Side-chain swaps in a nanobody against a DUF2513 protein

The starting design was a nanobody (VHH) set against a largely helical, acid-rich surface of a DUF2513 domain-containing protein from Bacilli. Nothing was tested at the bench: all structures and effects on binding came from a model.

Target sequence: MITIGESFELFLETLKHSNPNVLTLSDELIEYYLLEGFAIEAPAYLSKFTLDRLSNEGIIDKEILGESKRLQSVYFLIDQMKVWDSPSIKKSSEWKEVFSLSDKICELVHKKWTDEEIEYLKTL

Starting nanobody: QVQLQESGGGLVQPGGSLRLSCAASGSISSIYTTGWYRQPPGKQREWVATISRKGKIAYADSVKGRFAISRDNAKNTVYLQMNDLKPEDTAVYYCNALGRRGKSWGQGTQVTVSS

Backbone model:
Amino acid sequence: MITIGESFELFLETLKHSNPNVLTLSDELIEYYLLEGFAIEAPAYLSKFTLDRLSNEGIIDKEILGESKRLQSVYFLIDQMKVWDSPSIKKSSEWKEVFSLSDKICELVHKKWTDEEIEYLKTL
Amino acid sequence: QVQLQESGGGLVQPGGSLRLSCAASGSISSIYTTGWYRQPPGKQREWVATISRKGKIAYADSVKGRFAISRDNAKNTVYLQMNDLKPEDTAVYYCNALGRRGKSWGQGTQVTVSS
Repeated sequence: MITIGESFELFLETLKHSNPNVLTLSDELIEYYLLEGFAIEAPAYLSKFTLDRLSNEGIIDKEILGESKRLQSVYFLIDQMKVWDSPSIKKSSEWKEVFSLSDKICELVHKKWTDEEIEYLKTL
Repeated sequence: QVQLQESGGGLVQPGGSLRLSCAASGSISSIYTTGWYRQPPGKQREWVATISRKGKIAYADSVKGRFAISRDNAKNTVYLQMNDLKPEDTAVYYCNALGRRGKSWGQGTQVTVSS
């Protein structure tokens, strides 16, 4: 079982790979971050188990928890759709919601924790 | 298109092992990740494990330490080694392959863990 700090780190990495800044990259890197990153990470590191664990330890609050649950729900919707090519990733409303939620969750995390506190939490 | 064929399911006693195979054919160069999902009786399909073509691996918490996903590129086959099987692992196991055109799914293979 990974540590609580490792869970938090992997949670943050999932958000990094679904950040709207990913859309500024080449099509190859967009596909790498989403099809090889986010697609693997979202079911693992936004799972009910992970989110409940982070919430129970006070690392994420109710707002972060709620937005993260919504992000996972949108992932599973996309998981069943034919929107995994670069043009679809750039245009679909579902992907726009993923990027918006990821950006919002990151904002909320940094509102709750300083960068130094985040690095400390990853060590737990 | 990518076609997937699962095999290796069966009936096994608790504590036993099975190895599932997911053989890919067709447009295999288009595959970015291969995953295993399972559907327990009367429940929704749930994610089990995923491997990327560059070797990134992730597991569901319920199977970590007991299941191992691996790939043989020469055979275009992804394996799920399932050890220390429990009755709650009883499910139809599906593999899928994710590419730019979305996911392709196999037909499923039944795993039953019962004494």

Residues are numbered sequentially along each chain, not by an antibody scheme. In CDR1, the binder's Tyr32 lay against the target's Glu31, Leu35 and Glu36. The binder's Arg53, Lys56, Arg100 and Lys103 formed salt bridges with the target's Glu36, Glu41, Glu31 and Asp79, respectively. Its Thr33 and Thr50 rested on the target's Ile40, and its Leu98 on Leu35 and Trp84. From the framework, Trp47 covered the target's Pro43 and Ala44, and Tyr37 hydrogen-bonded to Asp79. Each round altered the baseline, the best design up to that point.

The first round, S52A in CDR2, was predicted to be advantageous. Serine had only grazed the target's Glu36 and Ile40, whereas alanine settled against Glu36, and the binder's Lys54 gained a backbone hydrogen bond to that glutamate. Shedding the hydroxyl may have let the loop sit closer. The swap joined the baseline.

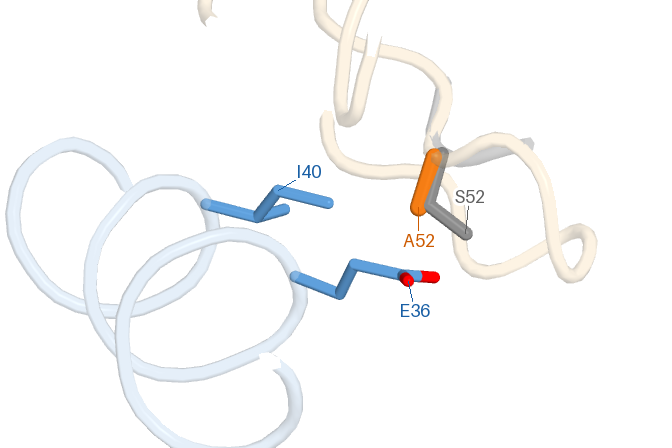
S52A near the target's Glu36 and Ile40, with the old side chain gray, the new one orange and target residues blue. Dashes in these pictures mark polar contacts in a single prediction; the text counts only contacts that most of the models share.

A52H+A58F made binding far less likely, by the model. The binder's Ala52 had touched the target's Glu36, and its Ala58 had lain at the edge of Ile40, Ala44 and Tyr45. The variant could not be placed reliably, perhaps because one or both rings lacked room.

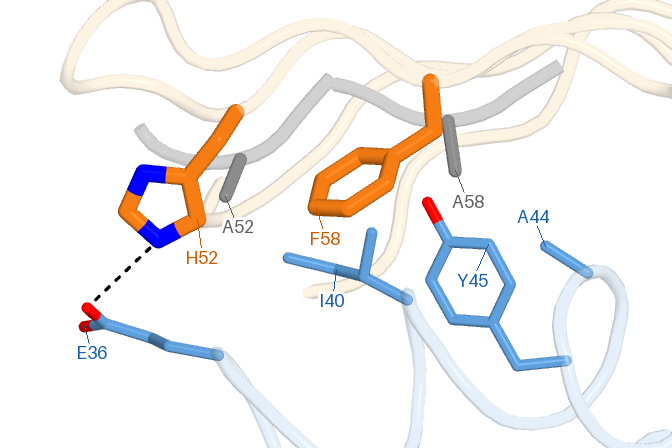
A52H+A58F with the target's Glu36, Ile40, Ala44 and Tyr45.

I57F+L98W was predicted to be severely damaging. Ile57 in CDR2 had been peripheral, while Leu98 in CDR3 had nestled against the target's Leu35 and Trp84. Tryptophan might have overfilled that site, but with no trustworthy pose, neither swap could be singled out.

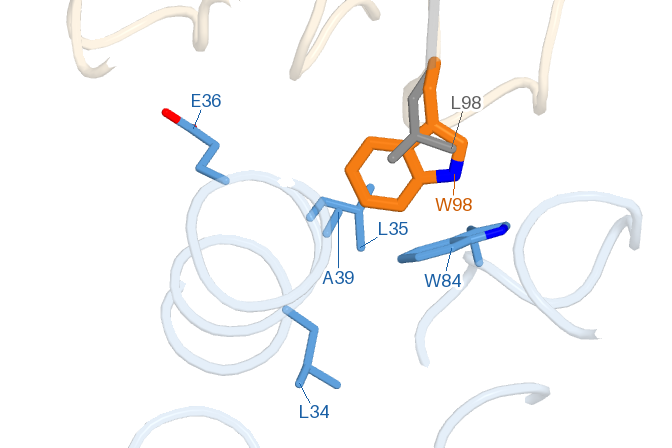
L98W, overlaid on the earlier design's pose, with the target's Leu35, Ala39 and Trp84.

With T33L+T50V, the modelled chance of binding fell steeply. Both binder threonines had leaned on the target's Ile40. Greasier side chains might seem suited to an isoleucine, yet the pair left the binding pose uncertain, and the cause was unresolved.

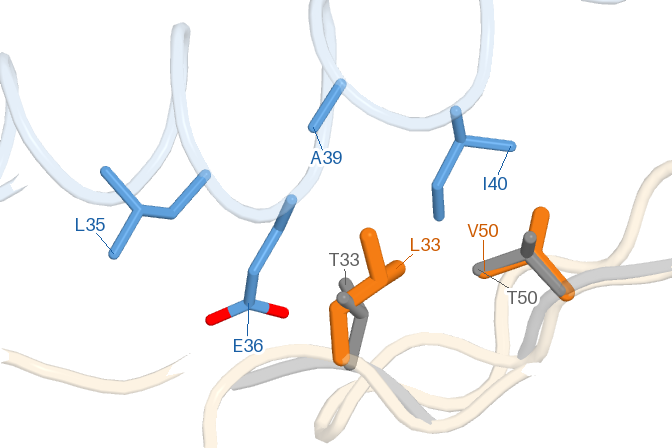
T33L+T50V, overlaid on the earlier design's pose, near the target's Leu35 and Ile40.

G99T in CDR3 made the nanobody more likely to bind, by the model, and was carried forward. Threonine, like glycine, only skimmed the target's Leu35 and Trp84, so contacts did not explain the gain. A branched residue may have steadied the loop.

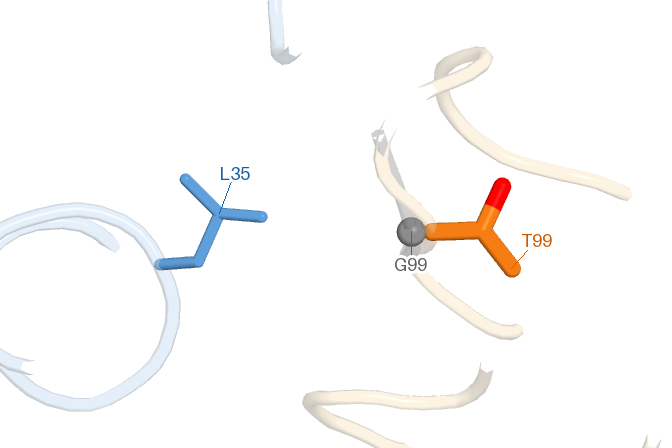
G99T beside the target's Leu35.

T50Y+Y59V was predicted to be tolerated, without displacing the baseline. In CDR2, Tyr50 extended threonine's contact with the target's Ile40 to Ala39 and Pro43, while Val59 lost a faint contact with Ala44. The binder's Thr33 gained a hydrogen bond to the target's Leu35 backbone, and its Lys54 stopped leaning on Glu36. Gains and losses may have cancelled.

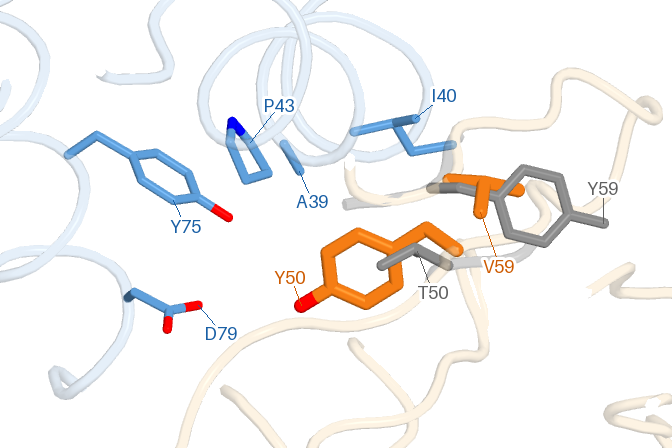
T50Y+Y59V with the target's Ala39, Ile40 and Pro43.

R53K left predicted binding essentially unchanged and was not kept. Arginine's salt bridge to the target's Glu36 dwindled to a marginal contact with lysine. Keeping a positive charge near this acidic patch may have been enough.

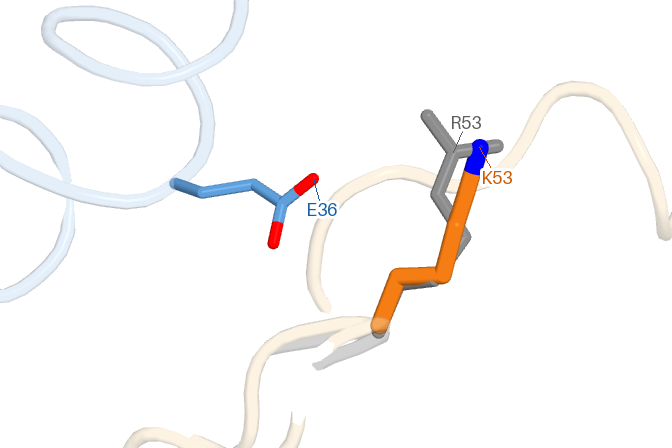
R53K near the target's Glu36.

The model was similarly indifferent to A52S+K54R, so the baseline stood. Restoring serine loosened the contact with the target's Glu36. Arg54 still lay against Glu36 and the target's Tyr32, but traded lysine's backbone hydrogen bond for a salt bridge to Glu36, possibly offsetting the return of serine.

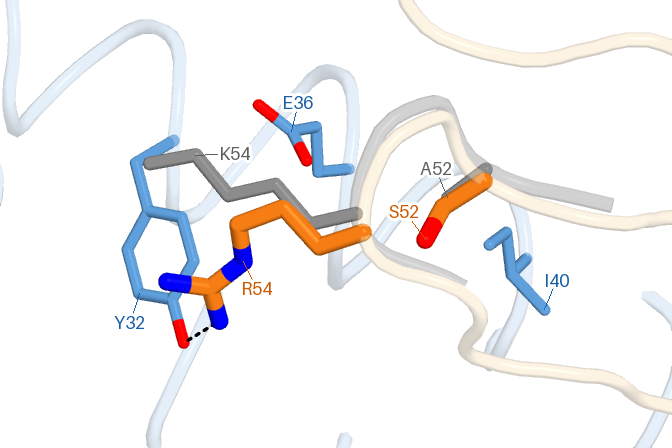
A52S+K54R with the target's Tyr32, Glu36 and Ile40.

Y32H+L98F was much less likely to bind, by the model. The binder's His32 hydrogen-bonded to the target's Glu36 but gave up tyrosine's hold on Glu31. Phe98 kept leucine's partners and added the target's Ala39. Elsewhere, the binder's Tyr37 lost its hydrogen bond to Asp79, and its Lys54 no longer rested on Glu36. Either swap could have disturbed the fit.

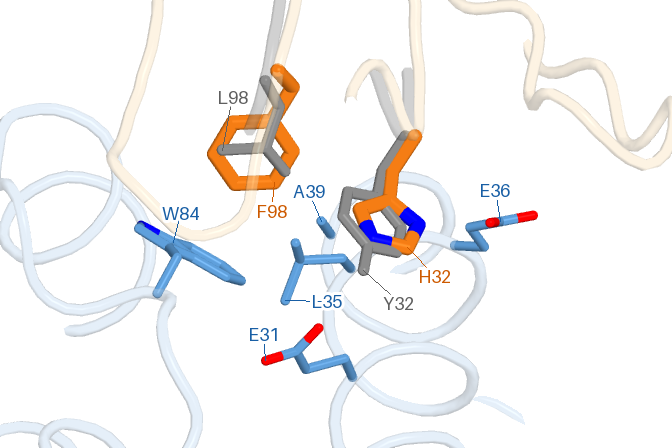
Y32H+L98F with the target's Glu31, Leu35, Glu36, Ala39 and Trp84.

A58L alone was predicted to be heavily damaging. Leucine pressed against the target's Ile40, Glu41 and Tyr45, where alanine had made little contact. However, hydrogen bonds from the binder's Tyr37 and Asp61 to the target's Asp79 and Ser47 disappeared, as did Lys54's close fit against Glu36. Bulk here probably wedged the partners apart, which would also fit the earlier Phe58 variant.

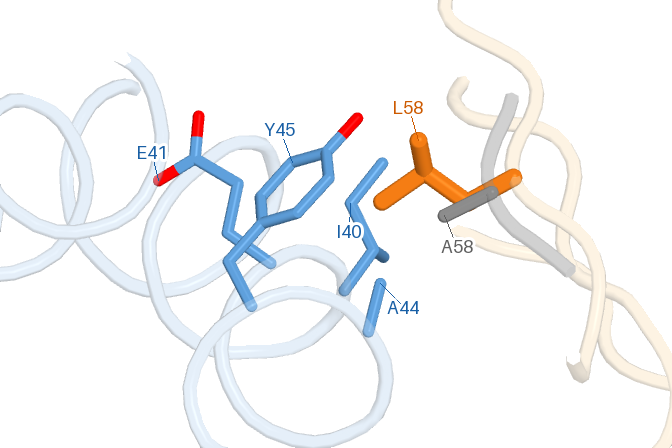
A58L with the target's Ile40, Glu41, Ala44 and Tyr45.

Y32N lowered the modelled likelihood of binding. Asparagine retained tyrosine's partners and hydrogen-bonded to both Glu31 and Glu36 on the target. The binder's Thr33 came against Glu36 as its Lys54 eased away. The extra hydrogen bond evidently did not compensate, perhaps because the shorter side chain covered less surface.

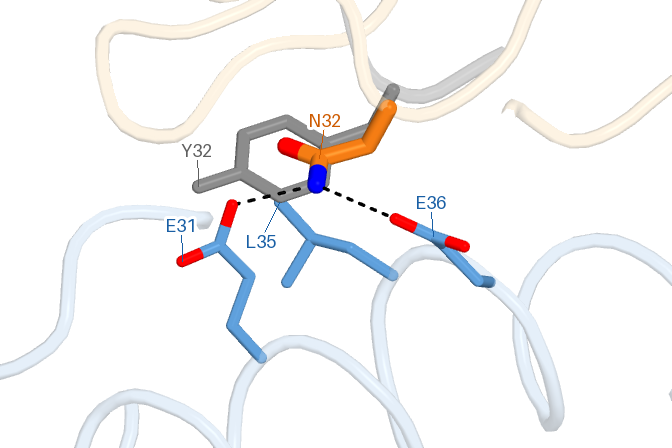
Y32N with the target's Glu31, Leu35 and Glu36.

R101K in CDR3 was neutral in the prediction and was left behind. Both side chains merely brushed the target's Lys82, suggesting a position outside the working interface.

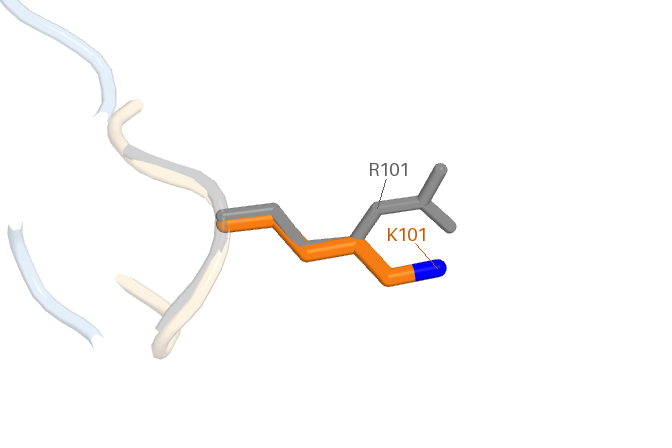
R101K, with no target residue near enough to draw.

T99M was predicted to be damaging. Methionine stayed as marginal to the target's Leu35 and Trp84 as threonine, so again the contacts offered no explanation. Like glycine, unbranched methionine might have restrained the loop less.

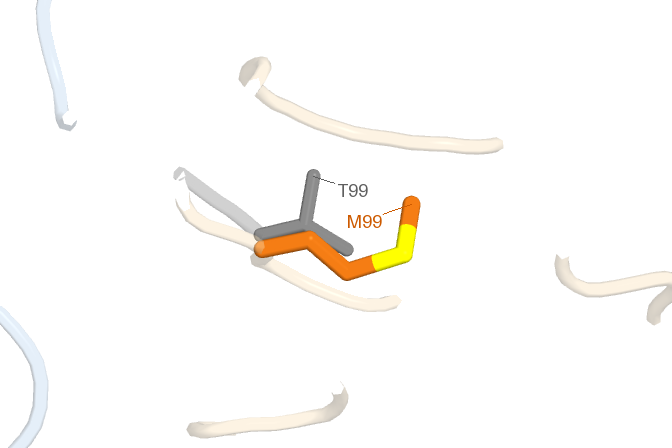
T99M, with no target residue within drawing range.

R101Q was tolerated by the model but not adopted. Glutamine kept only the same glancing contact with the target's Lys82, so even the charge seemed dispensable here.

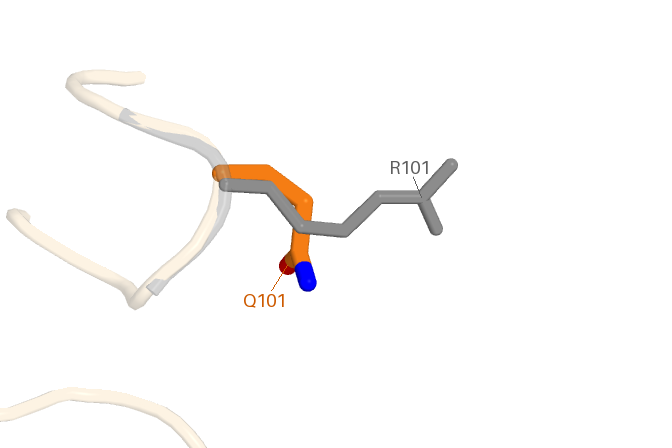
R101Q, with no target residue close enough to show.

After R53Y, the model rated binding far less likely. The salt bridge to the target's Glu36 vanished, and tyrosine found no lasting partner. Since lysine had been tolerated without that bridge, the lost charge or the ring's shape was the likelier cause.

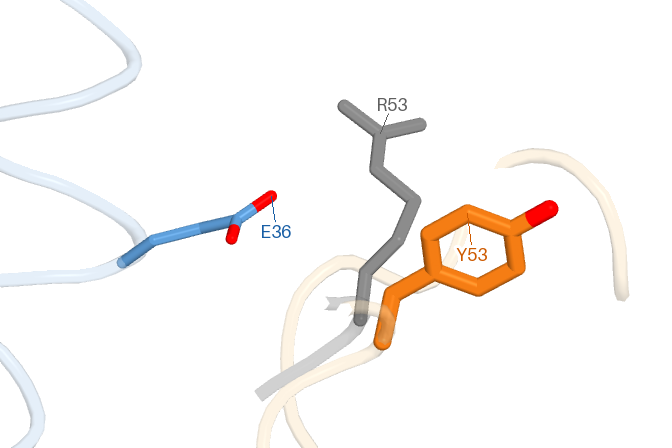
R53Y near the target's Glu36.

R53I+K56L also carried a large predicted penalty. In CDR2, Ile53 scarcely reached the target's Glu36, and Leu56 stayed on Ile40 without lysine's salt bridge to Glu41. The binder's Asp61 lost its hydrogen bond to Ser47 too. Removing positive charges opposite glutamates plausibly hurt, though the swaps' shares were unknown.

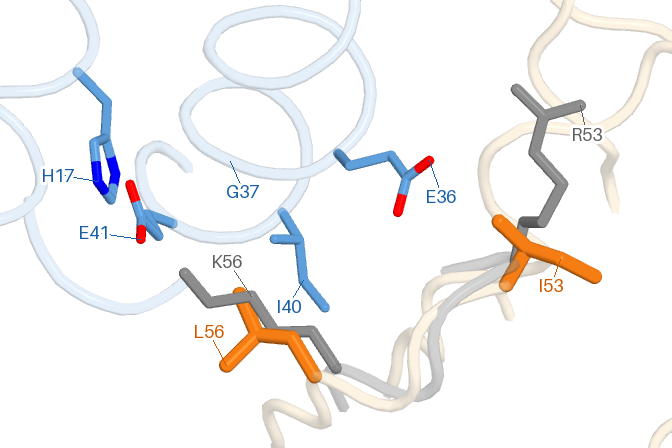
R53I+K56L with the target's Glu36, Ile40 and Glu41.

R53N+R100I was less likely to bind, by the model. Salt bridges to the target's Glu36 and Glu31 were both lost, although Ile100 in CDR3 still touched Glu31 and Asp85 and kept the backbone-to-backbone hydrogen bond with Asp85. Lost charge was again a reasonable suspect.

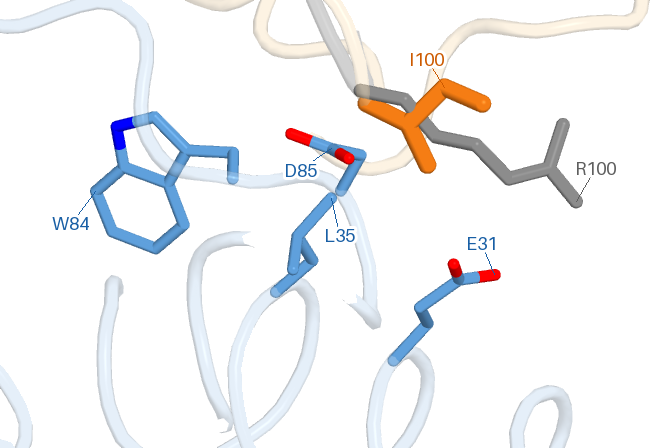
R100I with the target's Glu31, Leu35, Trp84 and Asp85.

Y32R+K103R was predicted to be advantageous and became the baseline. The binder's Arg32 formed salt bridges with the target's Glu31 and Glu36 while still lying on Leu35. In CDR3, Arg103 preserved lysine's salt bridge to Asp79 and added a hydrogen bond to the target's Tyr75. The binder's Lys54 no longer leaned on Glu36. Arginine's reach and broad charged tip probably suited these sites, but neither swap was tested alone.

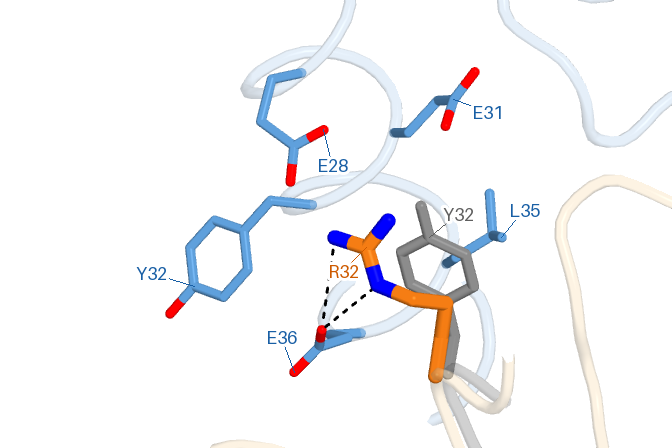
Y32R with the target's Glu28, Glu31, Tyr32, Leu35 and Glu36.

The best design overall carried Y32R+S52A+G99T+K103R. The model placed it confidently and judged it far more likely to bind than the start.

Final nanobody: QVQLQESGGGLVQPGGSLRLSCAASGSISSIRTTGWYRQPPGKQREWVATIARKGKIAYADSVKGRFAISRDNAKNTVYLQMNDLKPEDTAVYYCNALTRRGRSWGQGTQVTVSS

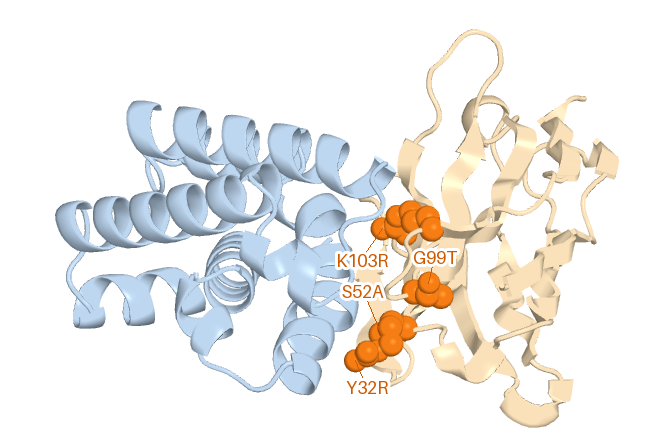
The final complex, with the target pale blue, the binder pale orange and side chains differing from the start as orange spheres.

Taken together, the predictions favored a binder that met the target's Glu31, Glu36, Glu41 and Asp79 with positive side chains: arginine at binder positions 32, 100 and 103, lysine at 56, and arginine or lysine at 53. The nonpolar contacts came from the binder's Leu98 on Leu35 and Trp84, Trp47 on Pro43 and Ala44, and Thr33 and Thr50 on Ile40, although a variant with Tyr50 was tolerated. The model preferred alanine at binder positions 52 and 58 and threonine at 99, while 101 accepted both polar replacements. It disfavored bulk at 58 and asparagine at 32, along with every variant that removed the charge at 53 or put an aromatic ring at 98, though most of those carried another swap.